# A minibinder against an Enterobacter HNH motif protein

A surface that mixes hydrophobic, polar and charged groups poses an awkward problem: a binder must cover the greasy parts while replacing the hydrogen bonds that the polar parts made with water. This site, on an HNH endonuclease signature motif containing protein from Enterobacter, spread such a mixture across helices, strands and loops.

Target sequence: MEYFKQTQYENYEVSNYGTVRNTKNGKVLEGGISKSSGYRKVSLSVGNKGSKKTVTHEVHRLVAETFLGQHKGLVVDHIDDNPLNNEVSNLRWITQSENILKAKRK

Starting minibinder, 74 residues: QTEEERDRELAERVYPGPLPEALPRAERAELNEAVFEELLAAARRLARRGERDSPRYQRALTRVITRRARLDAQ

Predicted starting complex, target first:
Amino acid sequence: MEYFKQTQYENYEVSNYGTVRNTKNGKVLEGGISKSSGYRKVSLSVGNKGSKKTVTHEVHRLVAETFLGQHKGLVVDHIDDNPLNNEVSNLRWITQSENILKAKRK
Amino acid sequence: QTEEERDRELAERVYPGPLPEALPRAERAELNEAVFEELLAAARRLARRGERDSPRYQRALTRVITRRARLDAQ
Repeated sequence: MEYFKQTQYENYEVSNYGTVRNTKNGKVLEGGISKSSGYRKVSLSVGNKGSKKTVTHEVHRLVAETFLGQHKGLVVDHIDDNPLNNEVSNLRWITQSENILKAKRK
Repeated sequence: QTEEERDRELAERVYPGPLPEALPRAERAELNEAVFEELLAAARRLARRGERDSPRYQRALTRVITRRARLDAQ
């Protein structure tokens, strides 16, 4: 079952499957895939009327921040190593040291 | 089994030593974080077994979400 939860961005929710939607109009954000990282990302309109700006956010980080808590200084790891599998059960916060060690074992 | 009984069993499993009836705020926060990690691990195990569409997985994920909300409110 898909659950949507309010993100740190007022007008945006994200689901446990990694679907991002705008809460004012209900539209799903498709986003794109970063060529350099392979991560899915979305562009969010953030701020007050008259001072709005566009913020790009990686979907896997948004899911983890919303469902698993925010952990400044940590990185979000895809447990199955598929950078497009943004289901919350596939994501975990790890230290940069752990991330480096995981990369070496591949 | 009630949710309170499950919460206590999880707390007893992760707490070093006998679980006291009351804990200082800092120790409660650490215990709640450890319980959250156990709930998350349980949901991950079900997902790995291909049970993402099952009521068991749905309940496991709900427990993760509920515990996270409790932690975020502290």

All structures and outcomes here were computed, with no binding measurements behind them. Each step applied swaps chosen by a script to the incumbent, the best design up to that point.

## The binder's helices and the loop around position 14

Step 1 combined F36W in helix 2 with I65F in helix 3. The starting design had no reliable placement on the target, so neither old residue had assignable contacts. The predicted effect on affinity was detrimental, and the starting design stayed. The variant, with its larger aromatic side chains, could not be placed either, leaving no structural explanation.

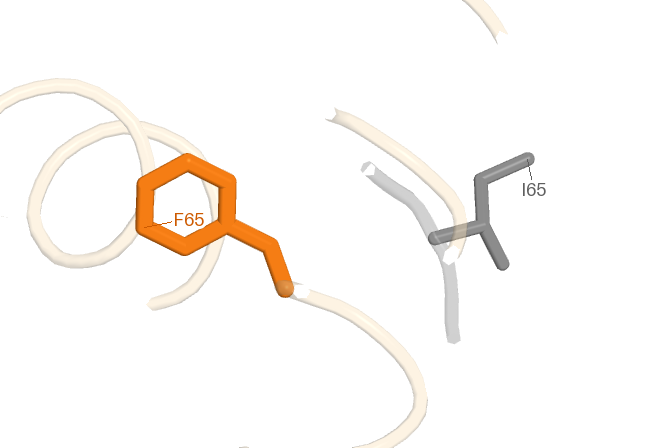
I65F, with the old binder laid onto the new pose and no target residue near enough to draw; close-ups show old side chains in gray, new ones in orange and target residues in blue. Throughout, dashed lines are the polar contacts of just the one model drawn; some don't hold up in repeat predictions, and the text doesn't count them.

Step 2 paired I65F with T62Y, a turn away in helix 3, where the old partners were likewise unknown. Against the target, the variant was predicted to perform worse than the incumbent and was dropped. Its binding mode remained uncertain. Both steps shared I65F, but neither tested it alone.

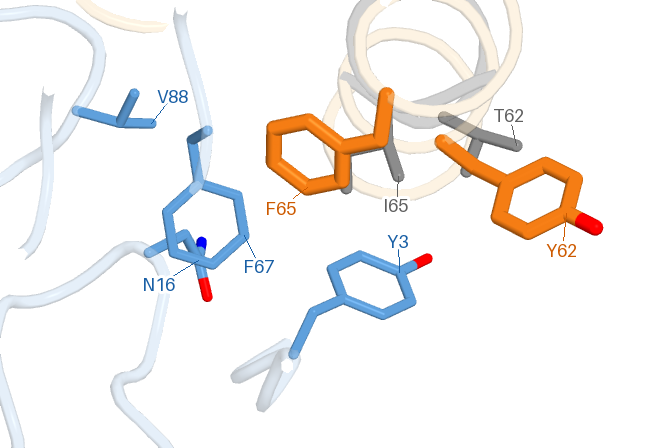
I65F and T62Y, with target residues Y3, N16, F67 and V88.

Step 3 made the single swap V14P, at a loop valine with no assignable partner. It was expected to weaken the complex and was not kept. Proline restricts the backbone and may have suited this loop poorly, although there was no trustworthy complex in which to check that idea.

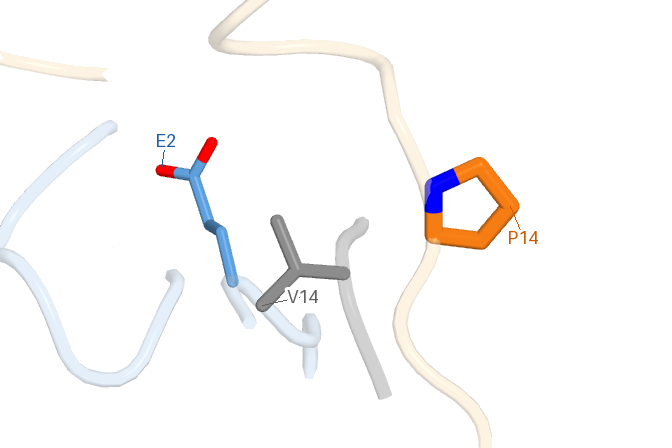
V14P and target E2, with the old binder laid onto the new pose.

Step 4 introduced Q58H and A69D in helix 3, again at positions without defined contacts. The variant was predicted to bind more tightly and became the incumbent.

Now there was an interface to read. Binder H58 lay against target M1 and Y3 and hydrogen-bonded to Y3, while binder D69 formed a salt bridge with target K5. The two positions are about three turns apart on one face of the helix, so a polar attachment at each plausibly fixed its orientation. Since they arrived together, neither swap could take sole credit.

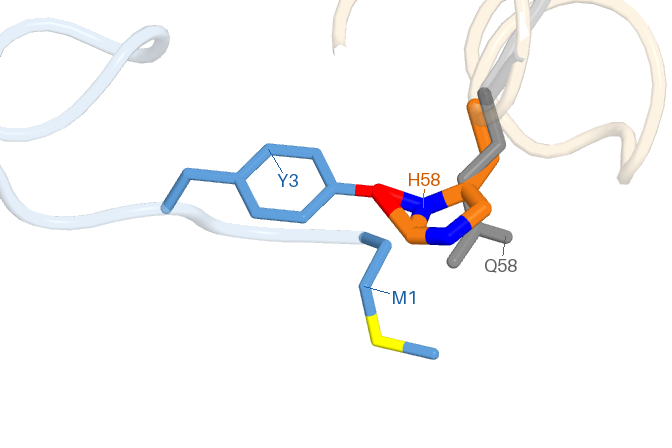
Q58H, with target residues M1 and Y3.

## Helix 2 and the target surface at L68 and S89

Step 5 tried F36I, replacing a helix 2 ring that rested on target L68. Following this swap, the binder was expected to bind far less tightly, and F36 was retained. The variant no longer had a dependable position on the target. Isoleucine is also hydrophobic, but it is shorter and branches near the backbone, which suggested that the reach or flat shape of phenylalanine mattered.

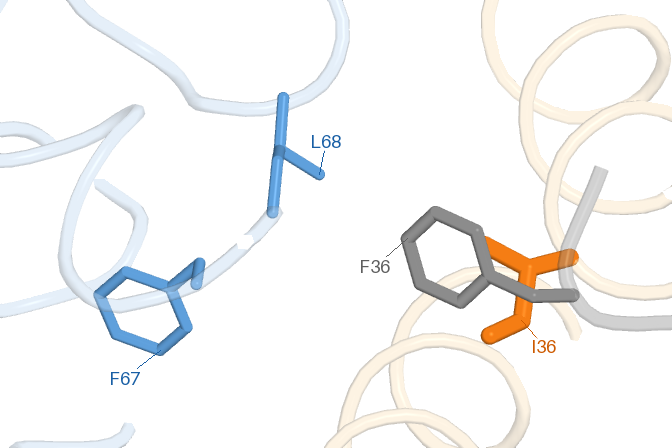
F36I, with target residues F67 and L68.

Step 6 made A43L, two turns along the same helix, where alanine had no persistent contact. Relative to the incumbent, the swap made the modelled interaction far stronger, and it was carried forward.

The new leucine reached target S89, while binder H58 stopped packing against target Y3. Serine is polar, but its side-chain carbon and neighbouring backbone still offer a surface to lean on. Leucine probably filled a gap that alanine could not span, gaining more than was lost at H58.

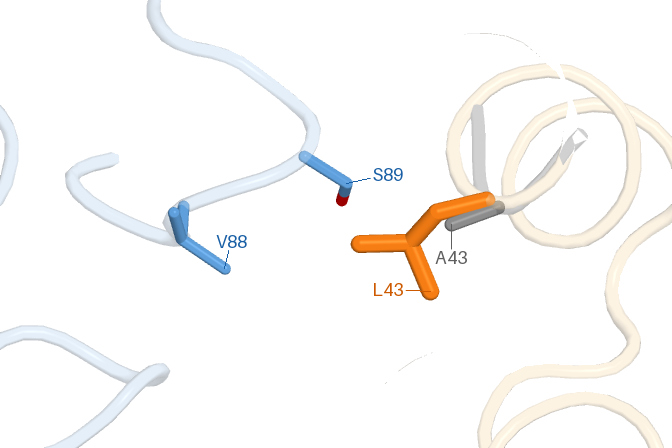
A43L, with target residues V88 and S89.

Step 7 combined Y15E in the loop with V35I in helix 2. Neither old residue had consistently met the target. Little or no effect on affinity was expected, and the incumbent stood. The replacements made no lasting contact either, in keeping with positions outside the interface.

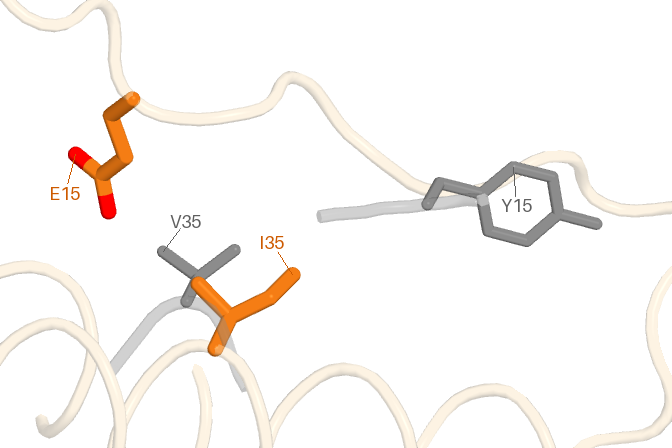
Y15E and V35I, with the old binder laid onto the new pose and no target residue close enough to draw.

Step 8 joined F36V to R68F in helix 3. Binder F36 had touched target L68, while binder R68 had stretched along target F67, L68 and G69 and hydrogen-bonded to the L68 backbone. The variant performed far worse than the incumbent in the prediction and was discarded.

No convincing complex remained. Valine probably repeated the shortcoming of isoleucine at position 36, and a phenylalanine side chain cannot donate arginine's hydrogen bond. Either loss could have contributed.

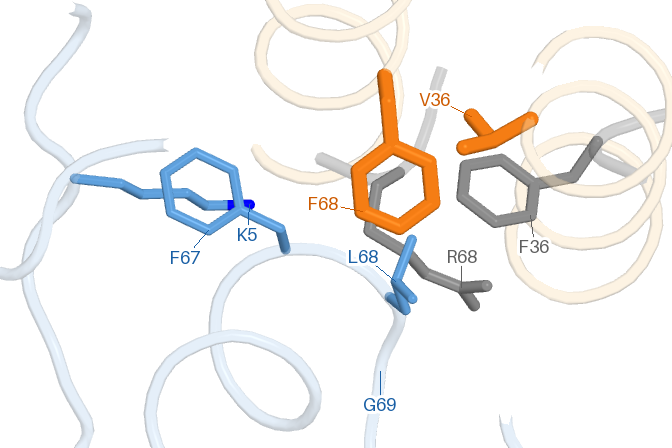
R68F and F36V, with target residues K5, F67, L68 and G69.

## Around target residues E87 to L91

Step 9 brought in L43K and R52Y. Binder L43 had sat against target S89, and the binder's loop residue R52 had lain against target E87 in a salt bridge. The pair was expected to weaken the complex greatly, so the incumbent was kept.

The variant could not be placed with confidence. Lysine would have put a charge where a nonpolar side chain had served well, and tyrosine would have left target E87 without its positive partner. The two likely costs could not be separated.

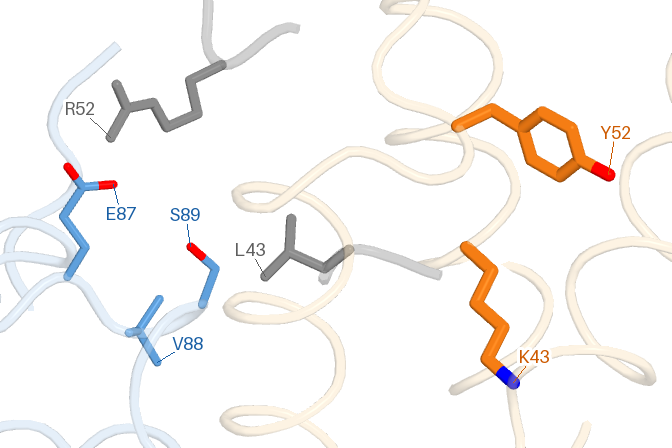
R52Y and L43K, with target E87, V88 and S89 and the variant laid onto the earlier design's pose.

Step 10 turned two leucines into rings with L43F and L61F. The first had contacted target S89, and the second, in helix 3, target Y3 and N16. This variant was predicted to bind far less tightly than the incumbent and was set aside. Its docking was unresolved. Both positions stayed hydrophobic, so I suspected that at least one could not accommodate a broad, rigid ring.

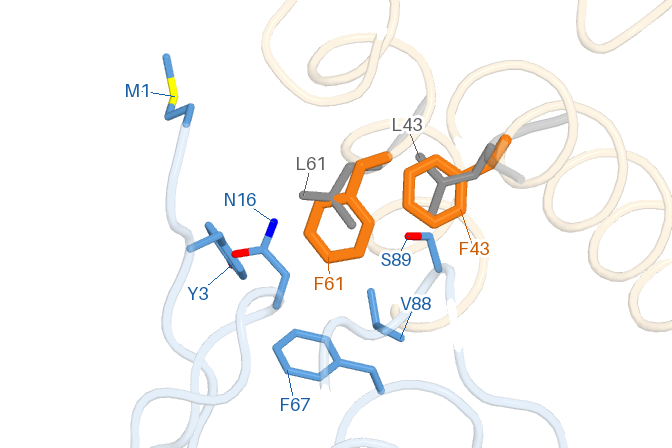
L61F and L43F, with target residues M1, Y3, N16, F67, V88 and S89.

Step 11 reversed a charge in helix 2 with R44E. The arginine had lain across target I79 and S89 and hydrogen-bonded to the backbone of target L91. After this swap, computed binding was far weaker, and R44 stayed.

Here the complex could still be read. Binder E44 kept the contact with S89 but lost both I79 and the backbone hydrogen bond. Elsewhere, binder R52 came against target Y17 and binder D53 hydrogen-bonded to it, evidently without making up the loss. Glutamate is shorter than arginine and, when charged, cannot donate to a backbone carbonyl. Reach and hydrogen bonding therefore offered a likely explanation, though the charge itself may also have mattered.

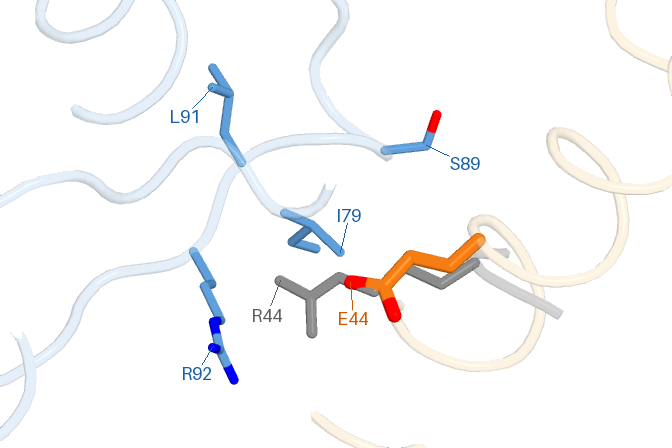
R44E, with target residues I79, S89, L91 and R92.

## Helix 3, from the target's L68 to its amino terminus

Step 12 combined L43S with R68Q. The leucine had covered target S89, and the arginine had spanned target F67 to G69, bonding to the backbone there. The swaps made the predicted interaction far weaker than the incumbent's and were rejected.

The variant had no well-defined binding mode. Serine may have reopened the gap left by alanine at position 43. Glutamine can donate hydrogen bonds, but it may have been too short to stand in for arginine.

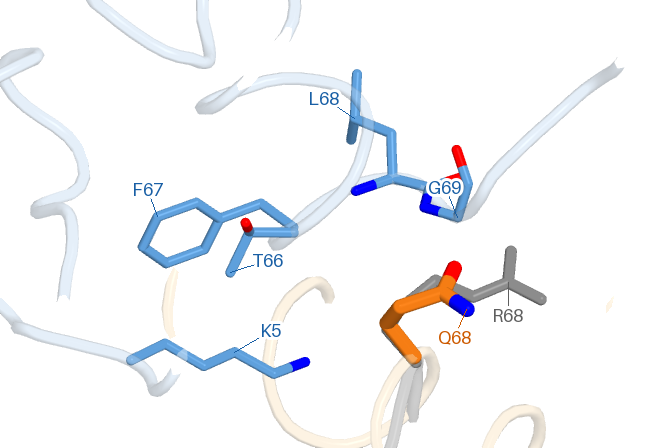
R68Q, with target residues K5, T66, F67, L68 and G69.

Step 13 changed two neighbours with R68H and D69Y. Binder R68 had held the target backbone at L68 and the surface around it, and binder D69 had paired with target K5. The expected effect on affinity was severely detrimental, and neither swap was kept.

New contacts could not be assigned. Histidine lacks arginine's length and tyrosine lacks aspartate's charge, so this end of the helix may have lost both polar attachments at once.

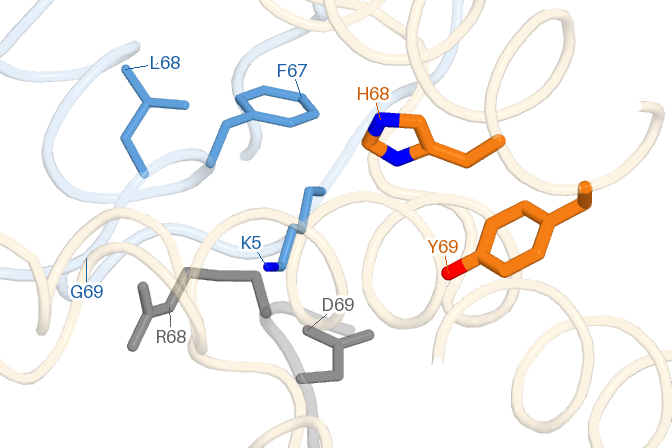
R68H and D69Y, with target K5, F67, L68 and G69 and the variant laid onto the earlier design's pose.

Step 14 made Y57L and L61H. Binder Y57 had only grazed target S89, whereas L61 had nestled against target Y3 and N16. In the model, the variant fared far worse against the target, leaving the incumbent in place.

No reliable arrangement emerged. A polar ring at position 61 may have fitted poorly where leucine had been. Y57L could not be cleared, however, since a residue that hardly meets the target can still support the binder's fold.

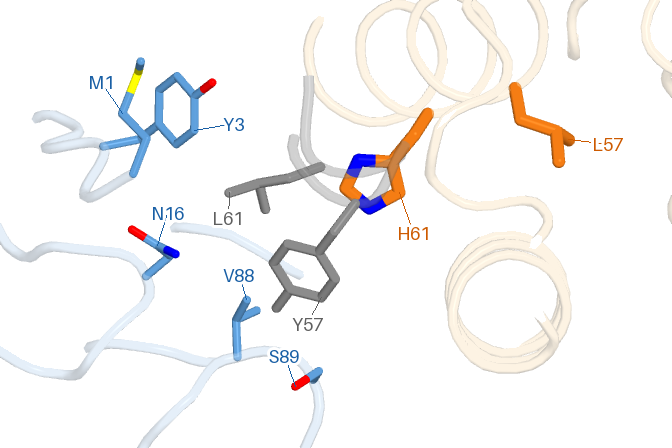
L61H and Y57L, with target M1, Y3, N16, V88 and S89 and the variant laid onto the earlier design's pose.

Step 15 paired H58Y with L61A. The histidine had leaned on target M1, and the leucine on target Y3 and N16. These swaps were expected to weaken the complex sharply and were not adopted.

Again the placement was uncertain. Alanine probably left a void, and tyrosine may have crowded target M1. Phenylalanine, histidine and alanine at position 61 had now all appeared in much poorer designs. That suggested a need for a medium-sized aliphatic side chain, although each had come with a second swap.

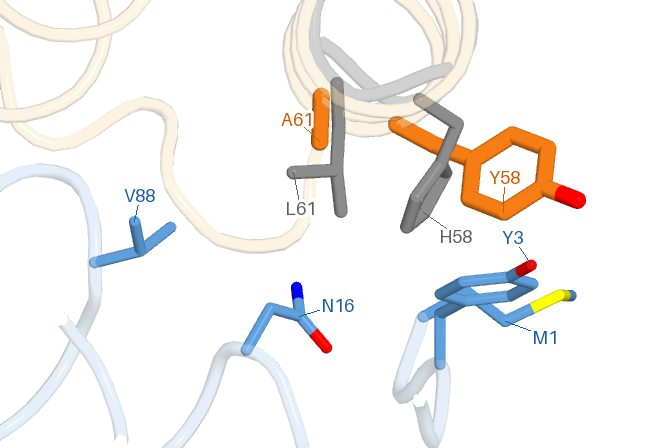
L61A and H58Y, with target residues M1, Y3, N16 and V88.

## The periphery at binder positions 15 and 71

Step 16 combined Y15E in the loop with L71I near the end of helix 3. Neither old residue had a sustained contact with the target. The variant was predicted to bind more tightly than the incumbent and replaced it.

Neither E15 nor I71 settled against the target, so the contacts did not explain the gain. Y15E had made little difference alongside V35I, which hinted at L71I or the combination, but neither swap was tested alone.

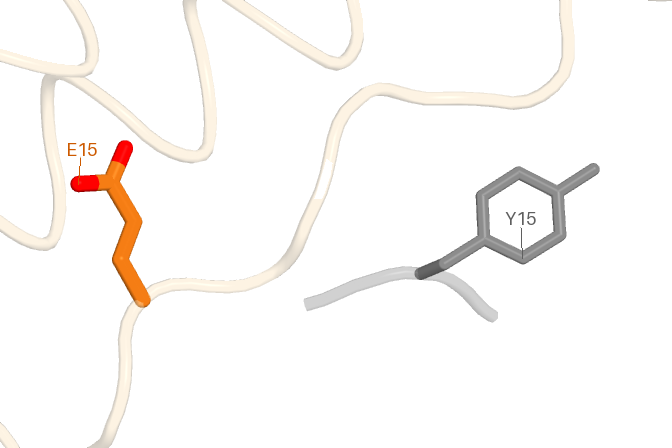
Y15E, with the old binder laid onto the new pose and no target residue within drawing range.

## The interface as a whole

The best design came from step 16 and carried Y15E, A43L, Q58H, A69D and L71I. It was predicted to bind far better than the start, with a confidently modelled interface.

Final sequence: QTEEERDRELAERVEPGPLPEALPRAERAELNEAVFEELLAALRRLARRGERDSPRYHRALTRVITRRDRIDAQ

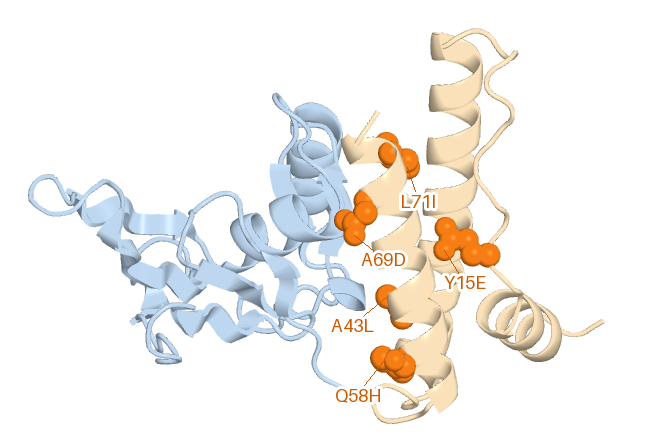
The final complex, with the target in pale blue, the binder in pale orange and side chains that differ from the start as orange spheres.

On helix 2, the predictions favored phenylalanine at 36 against target L68, leucine at 43 against target S89, and arginine at 44 reaching over target I79 and S89 to the L91 backbone. These preferences had the firmest support, because each was tested by a single swap. Binder L40 also rested on target L68 but was never varied.

On helix 3, the favored set was histidine at 58 against target M1, leucine at 61 against target N16, and isoleucine at 65 against target Y3 and F67. Beyond them, a long hydrogen-bond donor, R68, met the backbone of target L68, and an acid, D69, met target K5. In the connecting loop, binder R52 supplied a positive charge for target E87, and both its backbone and binder D53 hydrogen-bonded to the backbone of target M1. These preferences were less certain, resting on paired swaps or, for D53, on the model alone.

The predictions argued against shortening F36, reversing the charge at 44, or giving up the salt bridges and backbone hydrogen bonds. They also disfavored designs that replaced the leucines at 43 and 61 with small, polar or aromatic residues. What they favored at this site was hydrophobic side chains sized to each gap, flanked by arginines and an aspartate placed to meet the target's exposed backbone and charges.